# Tuning a minibinder against Helicobacter ThiS

The target was ThiS, a small sulfur carrier protein from Helicobacter.

Target sequence: MELIINGEIKTFSNNISISNLLKELSIEERVVAISLNLDIVKKELWDQTILKDNDRLELLQFMSGG

The site spanned several strands and their neighboring loops. On the target, V32, L38, I40, L60 and F62 offered hydrophobic surface, alongside polar N6 and charged D39, K42, R56 and E58. The binder, a 90-residue helical miniprotein, faced this site mainly with helices 1 and 2.

Starting binder: NPFADLELAEIFVDAVENRVNQLKRLAKTAKTPEKVRLTREAAQNILKVLKEIKAAVPDEPELRKKIEKLLKRLEKILKEVDKRMKKVLQ

Here is the predicted structure of the unmutated complex.
Amino acid sequence: MELIINGEIKTFSNNISISNLLKELSIEERVVAISLNLDIVKKELWDQTILKDNDRLELLQFMSGG
Amino acid sequence: NPFADLELAEIFVDAVENRVNQLKRLAKTAKTPEKVRLTREAAQNILKVLKEIKAAVPDEPELRKKIEKLLKRLEKILKEVDKRMKKVLQ
């Protein structure tokens, strides 16, 4: 499955959740907001939101340092 | 509404600003039609997110000024990307 994440194409297993994506990217604690296909997905929905091929995500993160 | 808390709203707007800075850099370095398209789509996504934040945040003048500044920056990035798209596509 291919996803477009912050303007970059990345490959993942099929049928993963947003929460699993964030764990695989090791950014779960830094992400404050997510847009999926132009819509904000509330944090309480991340565990149950299943990603599909060619989904587009914008992961909004705070910068904790360099 | 998570944006109703001013402190949380400021954190979200700061995260949006970080993304806008990244998009400006991506717009300067995109050399292929695909990279330009991906940058344009990302900028459009952030523009929509920022408009939704603007509609939901408290009526705090400094926060709203920052949001308006970021909206103007995104519009400039989109214009820049559109010019590059025309060049790259021929």

Every structure here was predicted, and every binding outcome was inferred from those predictions rather than measured. Residues below belong to the binder unless marked as the target's.

## Round 1: R19N and E41S

In helix 1, R19 hydrogen-bonded to the backbone of target N6, rested against target N6 and L60, and salt-bridged target E58. In helix 2, E41 paired with target R56. Given both swaps, the variant was expected to fall short of the starting design in binding. It could not be placed reliably on the target. Removing two complementary charges was a plausible cause, though their effects could not be separated.

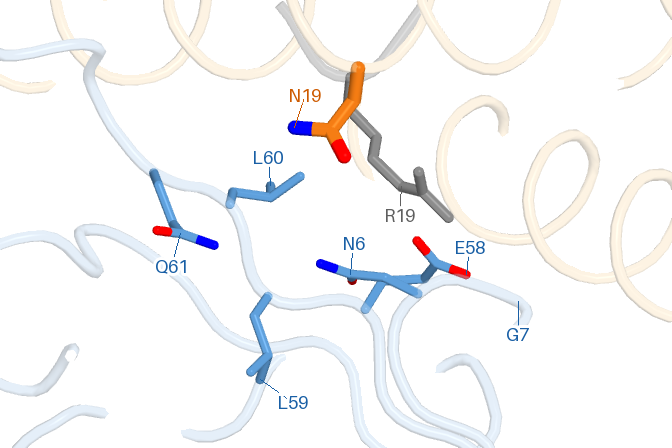
R19N, overlaid on the earlier pose near target N6, E58 and L60, with the old side chain gray, the new one orange and target residues blue. Here and below, any dashes link polar atoms that lie close in one sampled model; the description keeps to bonds found in a majority of the models.

## Round 2: A42S and E52K

In helix 2, A42 only grazed target E58, and E52 only grazed target L38 and I40. Introduced together, these swaps improved predicted affinity, and both were carried forward. S42 hydrogen-bonded to target E58, while K52 bonded to the backbone of target L38 and salt-bridged target D39. Each gave an acidic group a partner, so either could have helped.

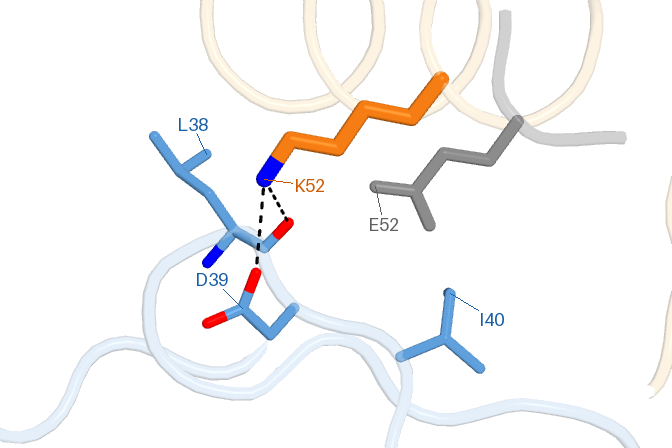
E52K beside target L38, D39 and I40.

## Round 3: L38I and I46S

Binder L38 and I46, both in helix 2, lay against target G7 and E58, respectively. With these swaps, affinity was predicted to fall below that of the best design so far. No dependable binding arrangement emerged. Isoleucine branches closer to the backbone than leucine, and serine gives up hydrophobic bulk, so either might have disturbed the fit.

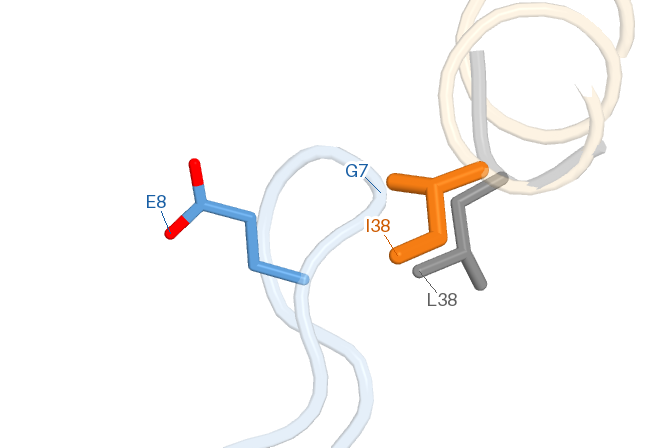
L38I, overlaid on the earlier pose near target G7 and E8.

## Round 4: A15R and E41S

A15, in helix 1, sat against target L60, and E41 salt-bridged target R56. The model estimated that this pair diminished binding. R15 reached target V32, L60 and F62, while S41 made a hydrogen bond to target R56. The cost may have come from putting a charge on a hydrophobic patch, losing the salt bridge, or both.

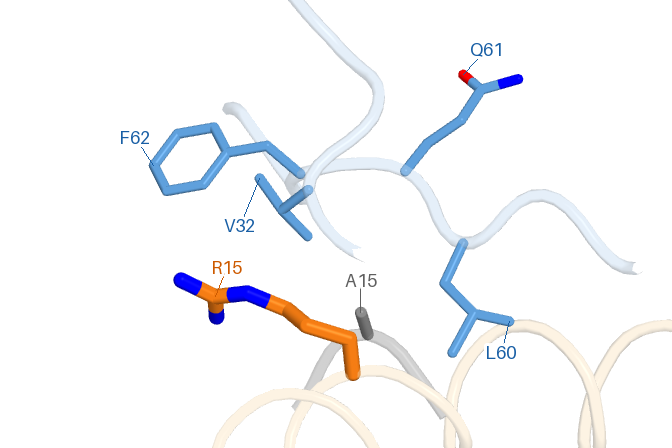
A15R among target V32, L60, Q61 and F62.

## Round 5: V16A

V16, in helix 1, made only glancing contact with target L60. Given alanine there, the variant was expected to surpass the best design so far by a wide margin, and the swap was kept. A16 still only brushed that leucine. Elsewhere, F3 gained contact with target D39, L8 with target I40, and D5 salt-bridged target K42, although K52 lost its salt bridge. Perhaps the smaller side chain let the helices settle differently; the local contact did not explain the gain.

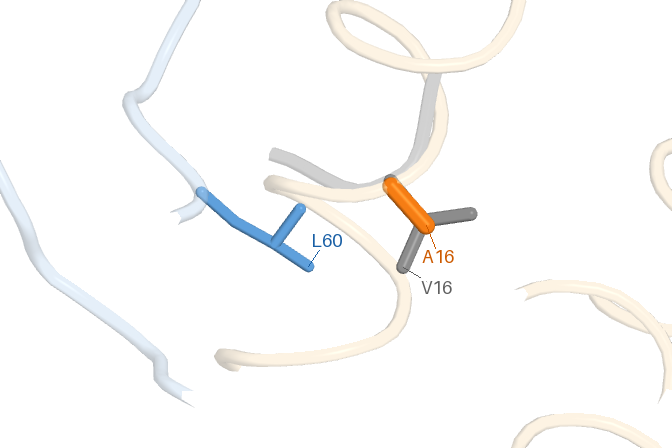
V16A near target L60.

## Round 6: L8I and V81F

L8, in helix 1, leaned on target I40 and K42, whereas V81, in helix 3, had no lasting target contact. Together, the swaps improved computed affinity and were carried forward. I8 kept the same partners, and F81 remained off the interface. P2 gained contact with target I40 and K42, and N45 hydrogen-bonded to target E58, while D5 and R19 lost their salt bridges. This suggested a subtle repositioning, attributable to neither swap alone.

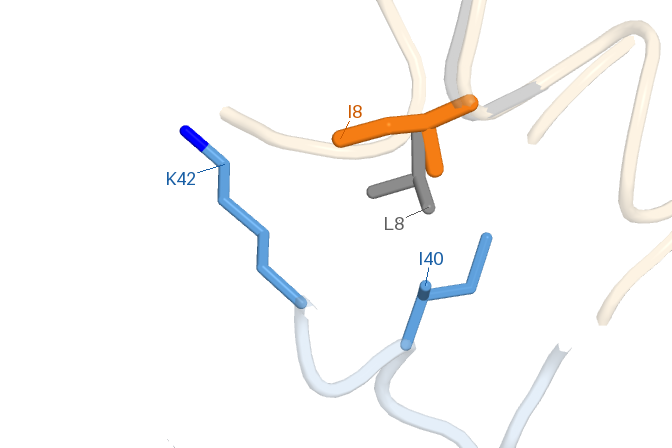
L8I beside target I40 and K42.

## Round 7: R19L and L38F

R19 still bonded to the backbone of target N6 and touched target L60, while binder L38 covered target G7 and I9. With both swaps, affinity was predicted to fall sharply. L19 touched target N6, E58 and L60, but its side chain could not donate a hydrogen bond. F38 added contact with target I4. The lost bond, an awkwardly large ring, or both may have outweighed that extra packing.

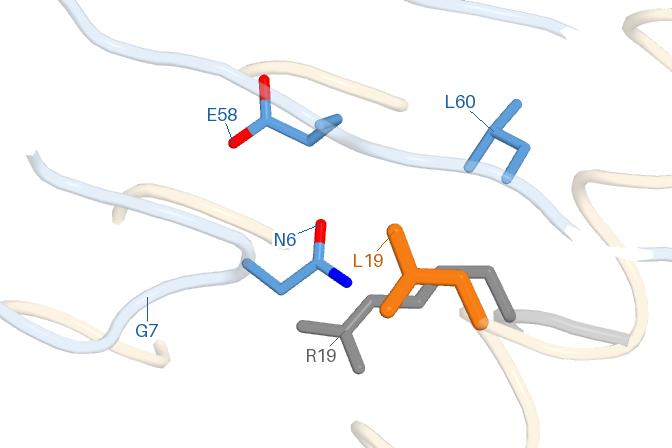
R19L near target N6, G7, E58 and L60.

## Round 8: F12L

F12, in helix 1, spanned target A33, S35, I40 and L60. The model estimated that leucine greatly diminished binding. L12 merely skimmed target V32, A33 and L60, and P2 and F3 also lost contacts. Being hydrophobic was apparently not enough: this patch seemed to need the ring's breadth and reach.

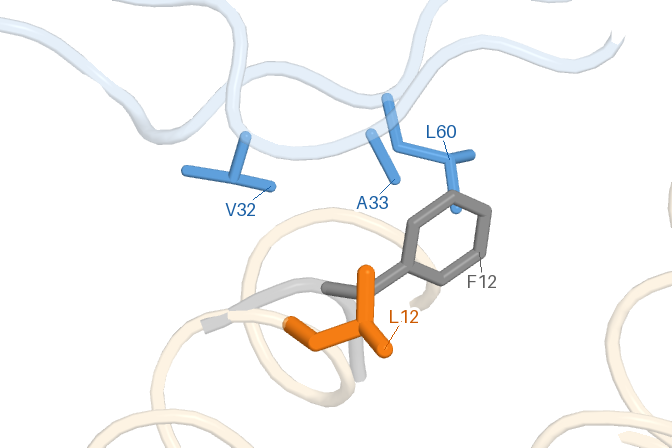
F12L near target V32, A33 and L60, with the old binder overlaid on the new pose.

## Round 9: R73K

R73, in helix 3, had no persistent contact with the target. Given lysine, the variant was expected to equal the best design so far, and it was not adopted. K73 likewise found no target partner, and keeping the positive charge away from the interface probably changed little.

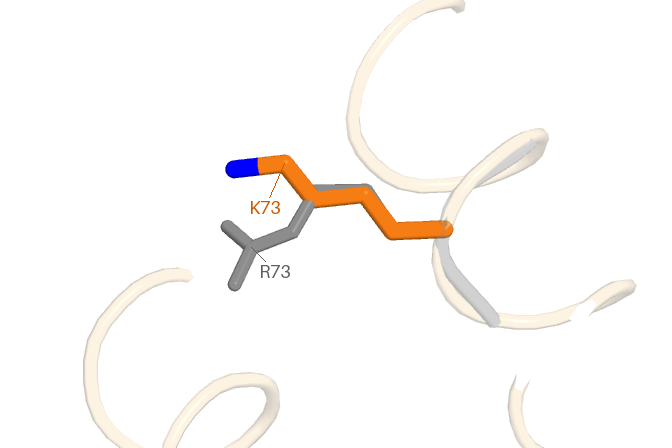
R73K, with no target residue close enough to draw.

## Round 10: P2A

P2, in the N-terminal loop, rested on target I40 and K42. Introducing alanine left predicted affinity about the same, so proline stayed. A2 touched the same two residues, suggesting that this contact did not depend on proline's rigid ring.

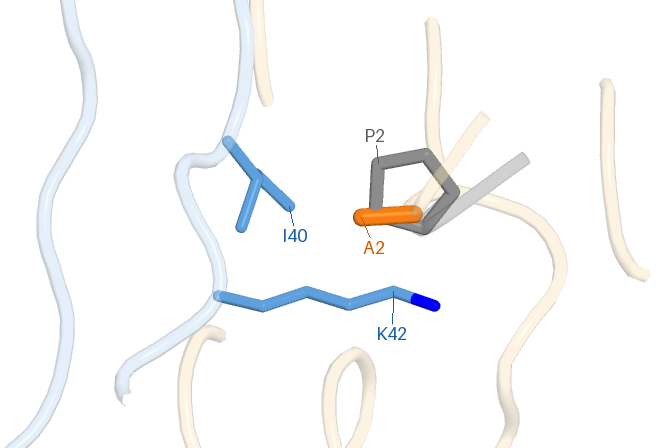
P2A beside target I40 and K42.

## Round 11: E41Y and I46L

E41 paired with target R56, and I46 lay across target E58 and L60. With these swaps, affinity was predicted to fall. Y41 touched target I4 and hydrogen-bonded to target R56, but L46 hardly reached target L60. N45 also switched its hydrogen bond from target E58 to target R56. Looser packing at 46 was a plausible cause, though the tyrosine could have contributed.

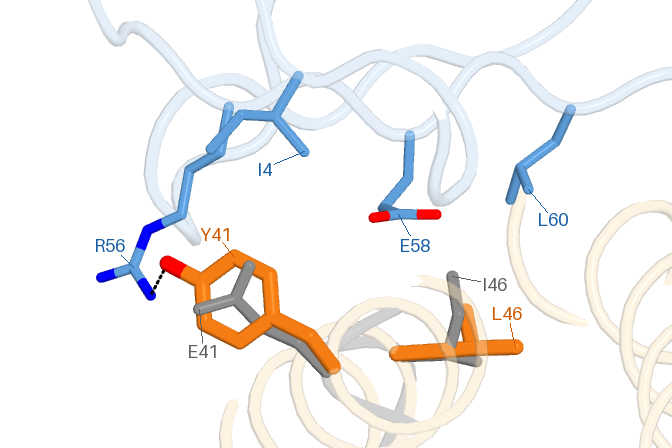
E41Y and I46L near target I4, R56, E58 and L60.

## Round 12: F3Q

F3, in the N-terminal loop, contacted target D39 and I40. The model estimated that glutamine left binding essentially unchanged, and the swap was not kept. Q3 found no stable partner and P2 lost its contacts, while D5 regained its salt bridge to target K42. Either the loop contributed little or that bridge compensated.

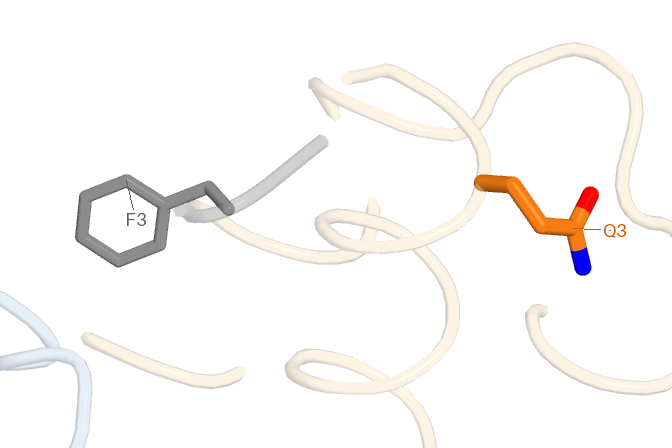
F3Q, with the old binder overlaid on the new pose and no target residue close enough to draw.

## Round 13: E41D

E41 both lay against and salt-bridged target R56. Given the shorter aspartate, the variant was expected to match the best design so far, which stayed in place. D41 had no consistent target contact, so this salt bridge appeared dispensable, at least while the position remained acidic.

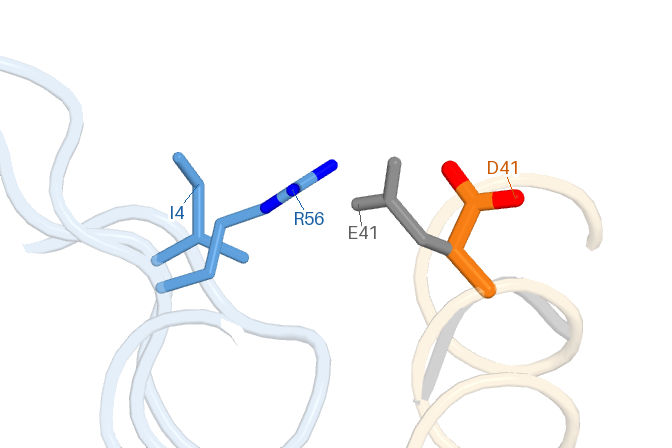
E41D near target I4 and R56.

## Round 14: A16L and N18Y

A16 brushed target L60. Nearby in helix 1, N18 bonded to the backbone of target Q61 and touched target F62 and M63. Together, the swaps severely compromised predicted affinity. L16 now pressed on target L60, Y18 retained only target M63, and P2, F3 and I8 lost contacts. Crowding at 16 would fit round 5, but the lost hydrogen bond could also have mattered.

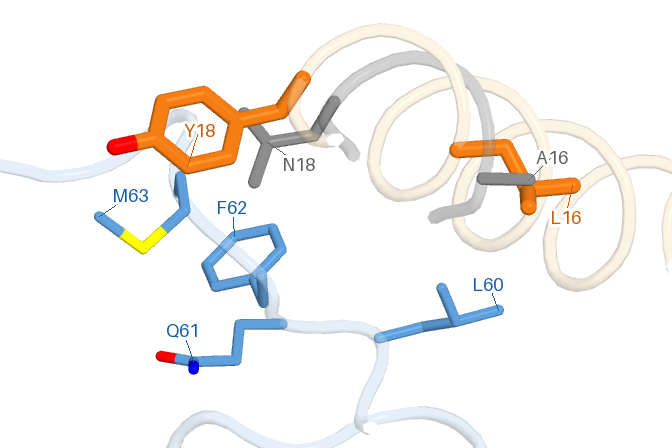
N18Y and A16L near target L60, Q61, F62 and M63.

## Round 15: P2M and N18T

P2 touched target I40 and K42, and N18 engaged target Q61 through M63. With both swaps, affinity was predicted to hold steady, and neither was kept. M2 preserved proline's contacts. T18 lay against target F62 and M63 and bonded to the backbone of target F62, so another small polar residue could apparently serve this loop.

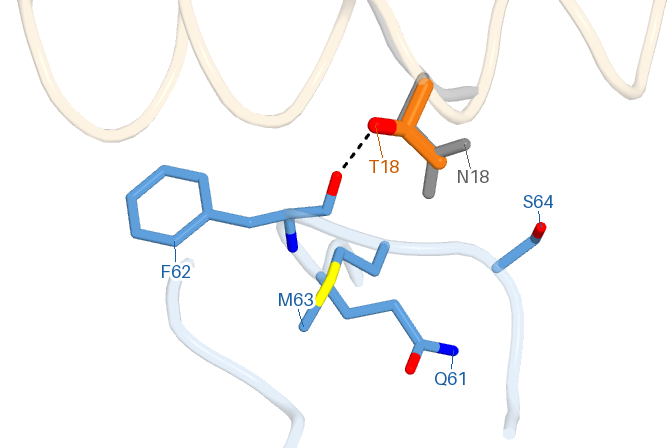
N18T beside target Q61, F62, M63 and S64.

## Round 16: L38F and I46V

Binder L38 covered target G7 and I9, and I46 touched target E58 and L60. The model estimated that these swaps greatly diminished binding. F38 kept leucine's partners, but V46 no longer reached target L60, and E41 stopped packing against target R56. Both F38 variants had now fared badly, which cast suspicion on the ring without isolating it.

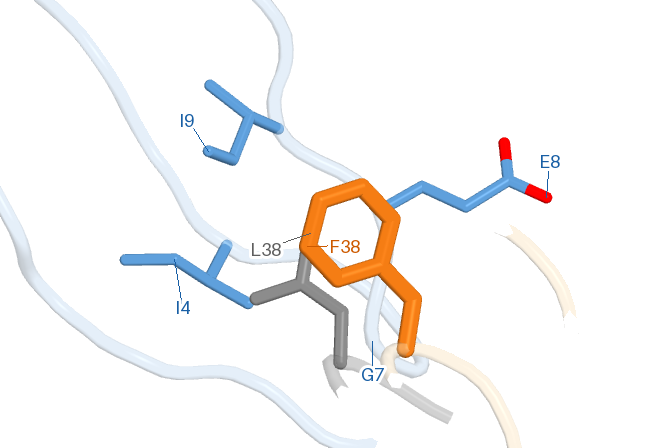
L38F near target I4, G7, E8 and I9.

## Round 17: F3V and K48R

F3 contacted target D39 and I40, while K48, in helix 2, leaned on target L38. Given both swaps, the variant was expected to bind about as well as the best design so far, and it was set aside. V3 still touched target I40, and R48 still touched target L38, probably because arginine offers a long stalk much like lysine's.

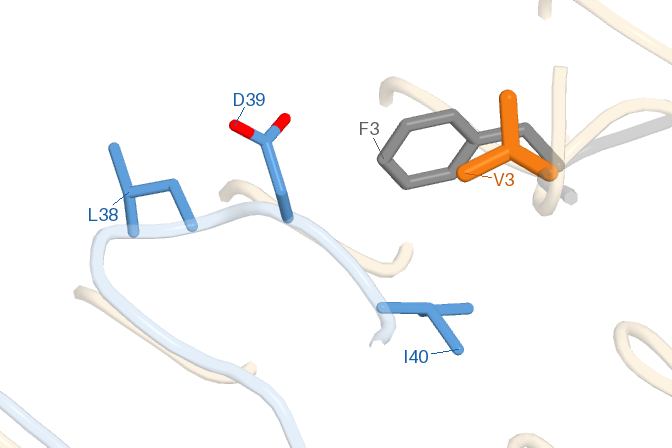
F3V near target L38, D39 and I40.

## Round 18: L38V

Binder L38, lying over target G7 and I9, was now changed alone. Introducing valine severely compromised computed affinity. V38 reached only target G7, while A15 lost packing against target F62 and E41 against target R56. The shorter side chain probably left a gap, and valine's weaker preference for helices may have added to the cost.

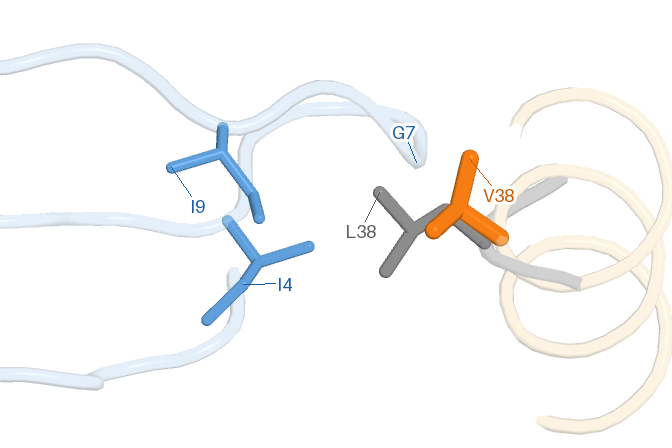
L38V near target I4, G7 and I9.

## Round 19: A15R

A15 nestled against target L60 and F62. With arginine as the only swap, affinity was predicted to fall. R15 also reached target V32 and Q61, but N18 lost its backbone bond to target Q61 and I46 lost contact with target L60. Consistent with round 4, a long, charged side chain seemed to disrupt its neighbors' fit.

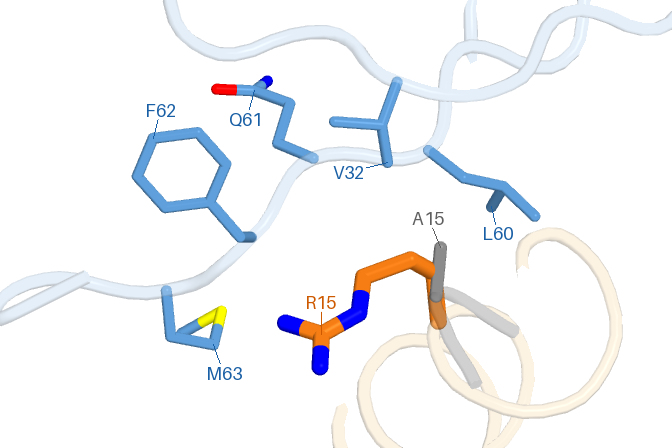
A15R among target V32, L60, Q61, F62 and M63.

## What this target wants from a binder

The best design overall came from round 6 and carried L8I, V16A, A42S, E52K and V81F. It was predicted to bind far better than the start, with a confidently modelled interface.

Final binder: NPFADLEIAEIFVDAAENRVNQLKRLAKTAKTPEKVRLTRESAQNILKVLKKIKAAVPDEPELRKKIEKLLKRLEKILKEFDKRMKKVLQ

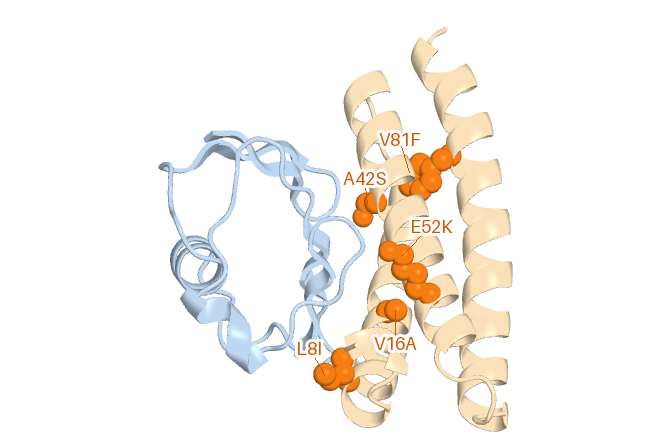
The final complex, with the target pale blue, the binder pale orange and side chains that differ from the start as orange spheres.

The predictions most clearly favored a broad aromatic ring at binder position 12, leucine at 38 over target G7 and I9, and small residues at 15 and 16 near target L60.

Evidence from paired swaps was less direct. It favored isoleucine at 46, hydrogen-bond donors at 18 and 19 for the target's backbone, and serine at 42 with lysine at 52, facing target E58 and D39. Positions 2, 3, 48 and 73 tolerated the swaps tried, and 41 accepted aspartate.

The predictions argued against shrinking 12 or 38, putting arginine at 15, or adding bulk at 16, and more tentatively against a ring at 38. Side chains that touched more of the target did not necessarily improve predicted binding, so each swap is best judged along with what its neighbors lose.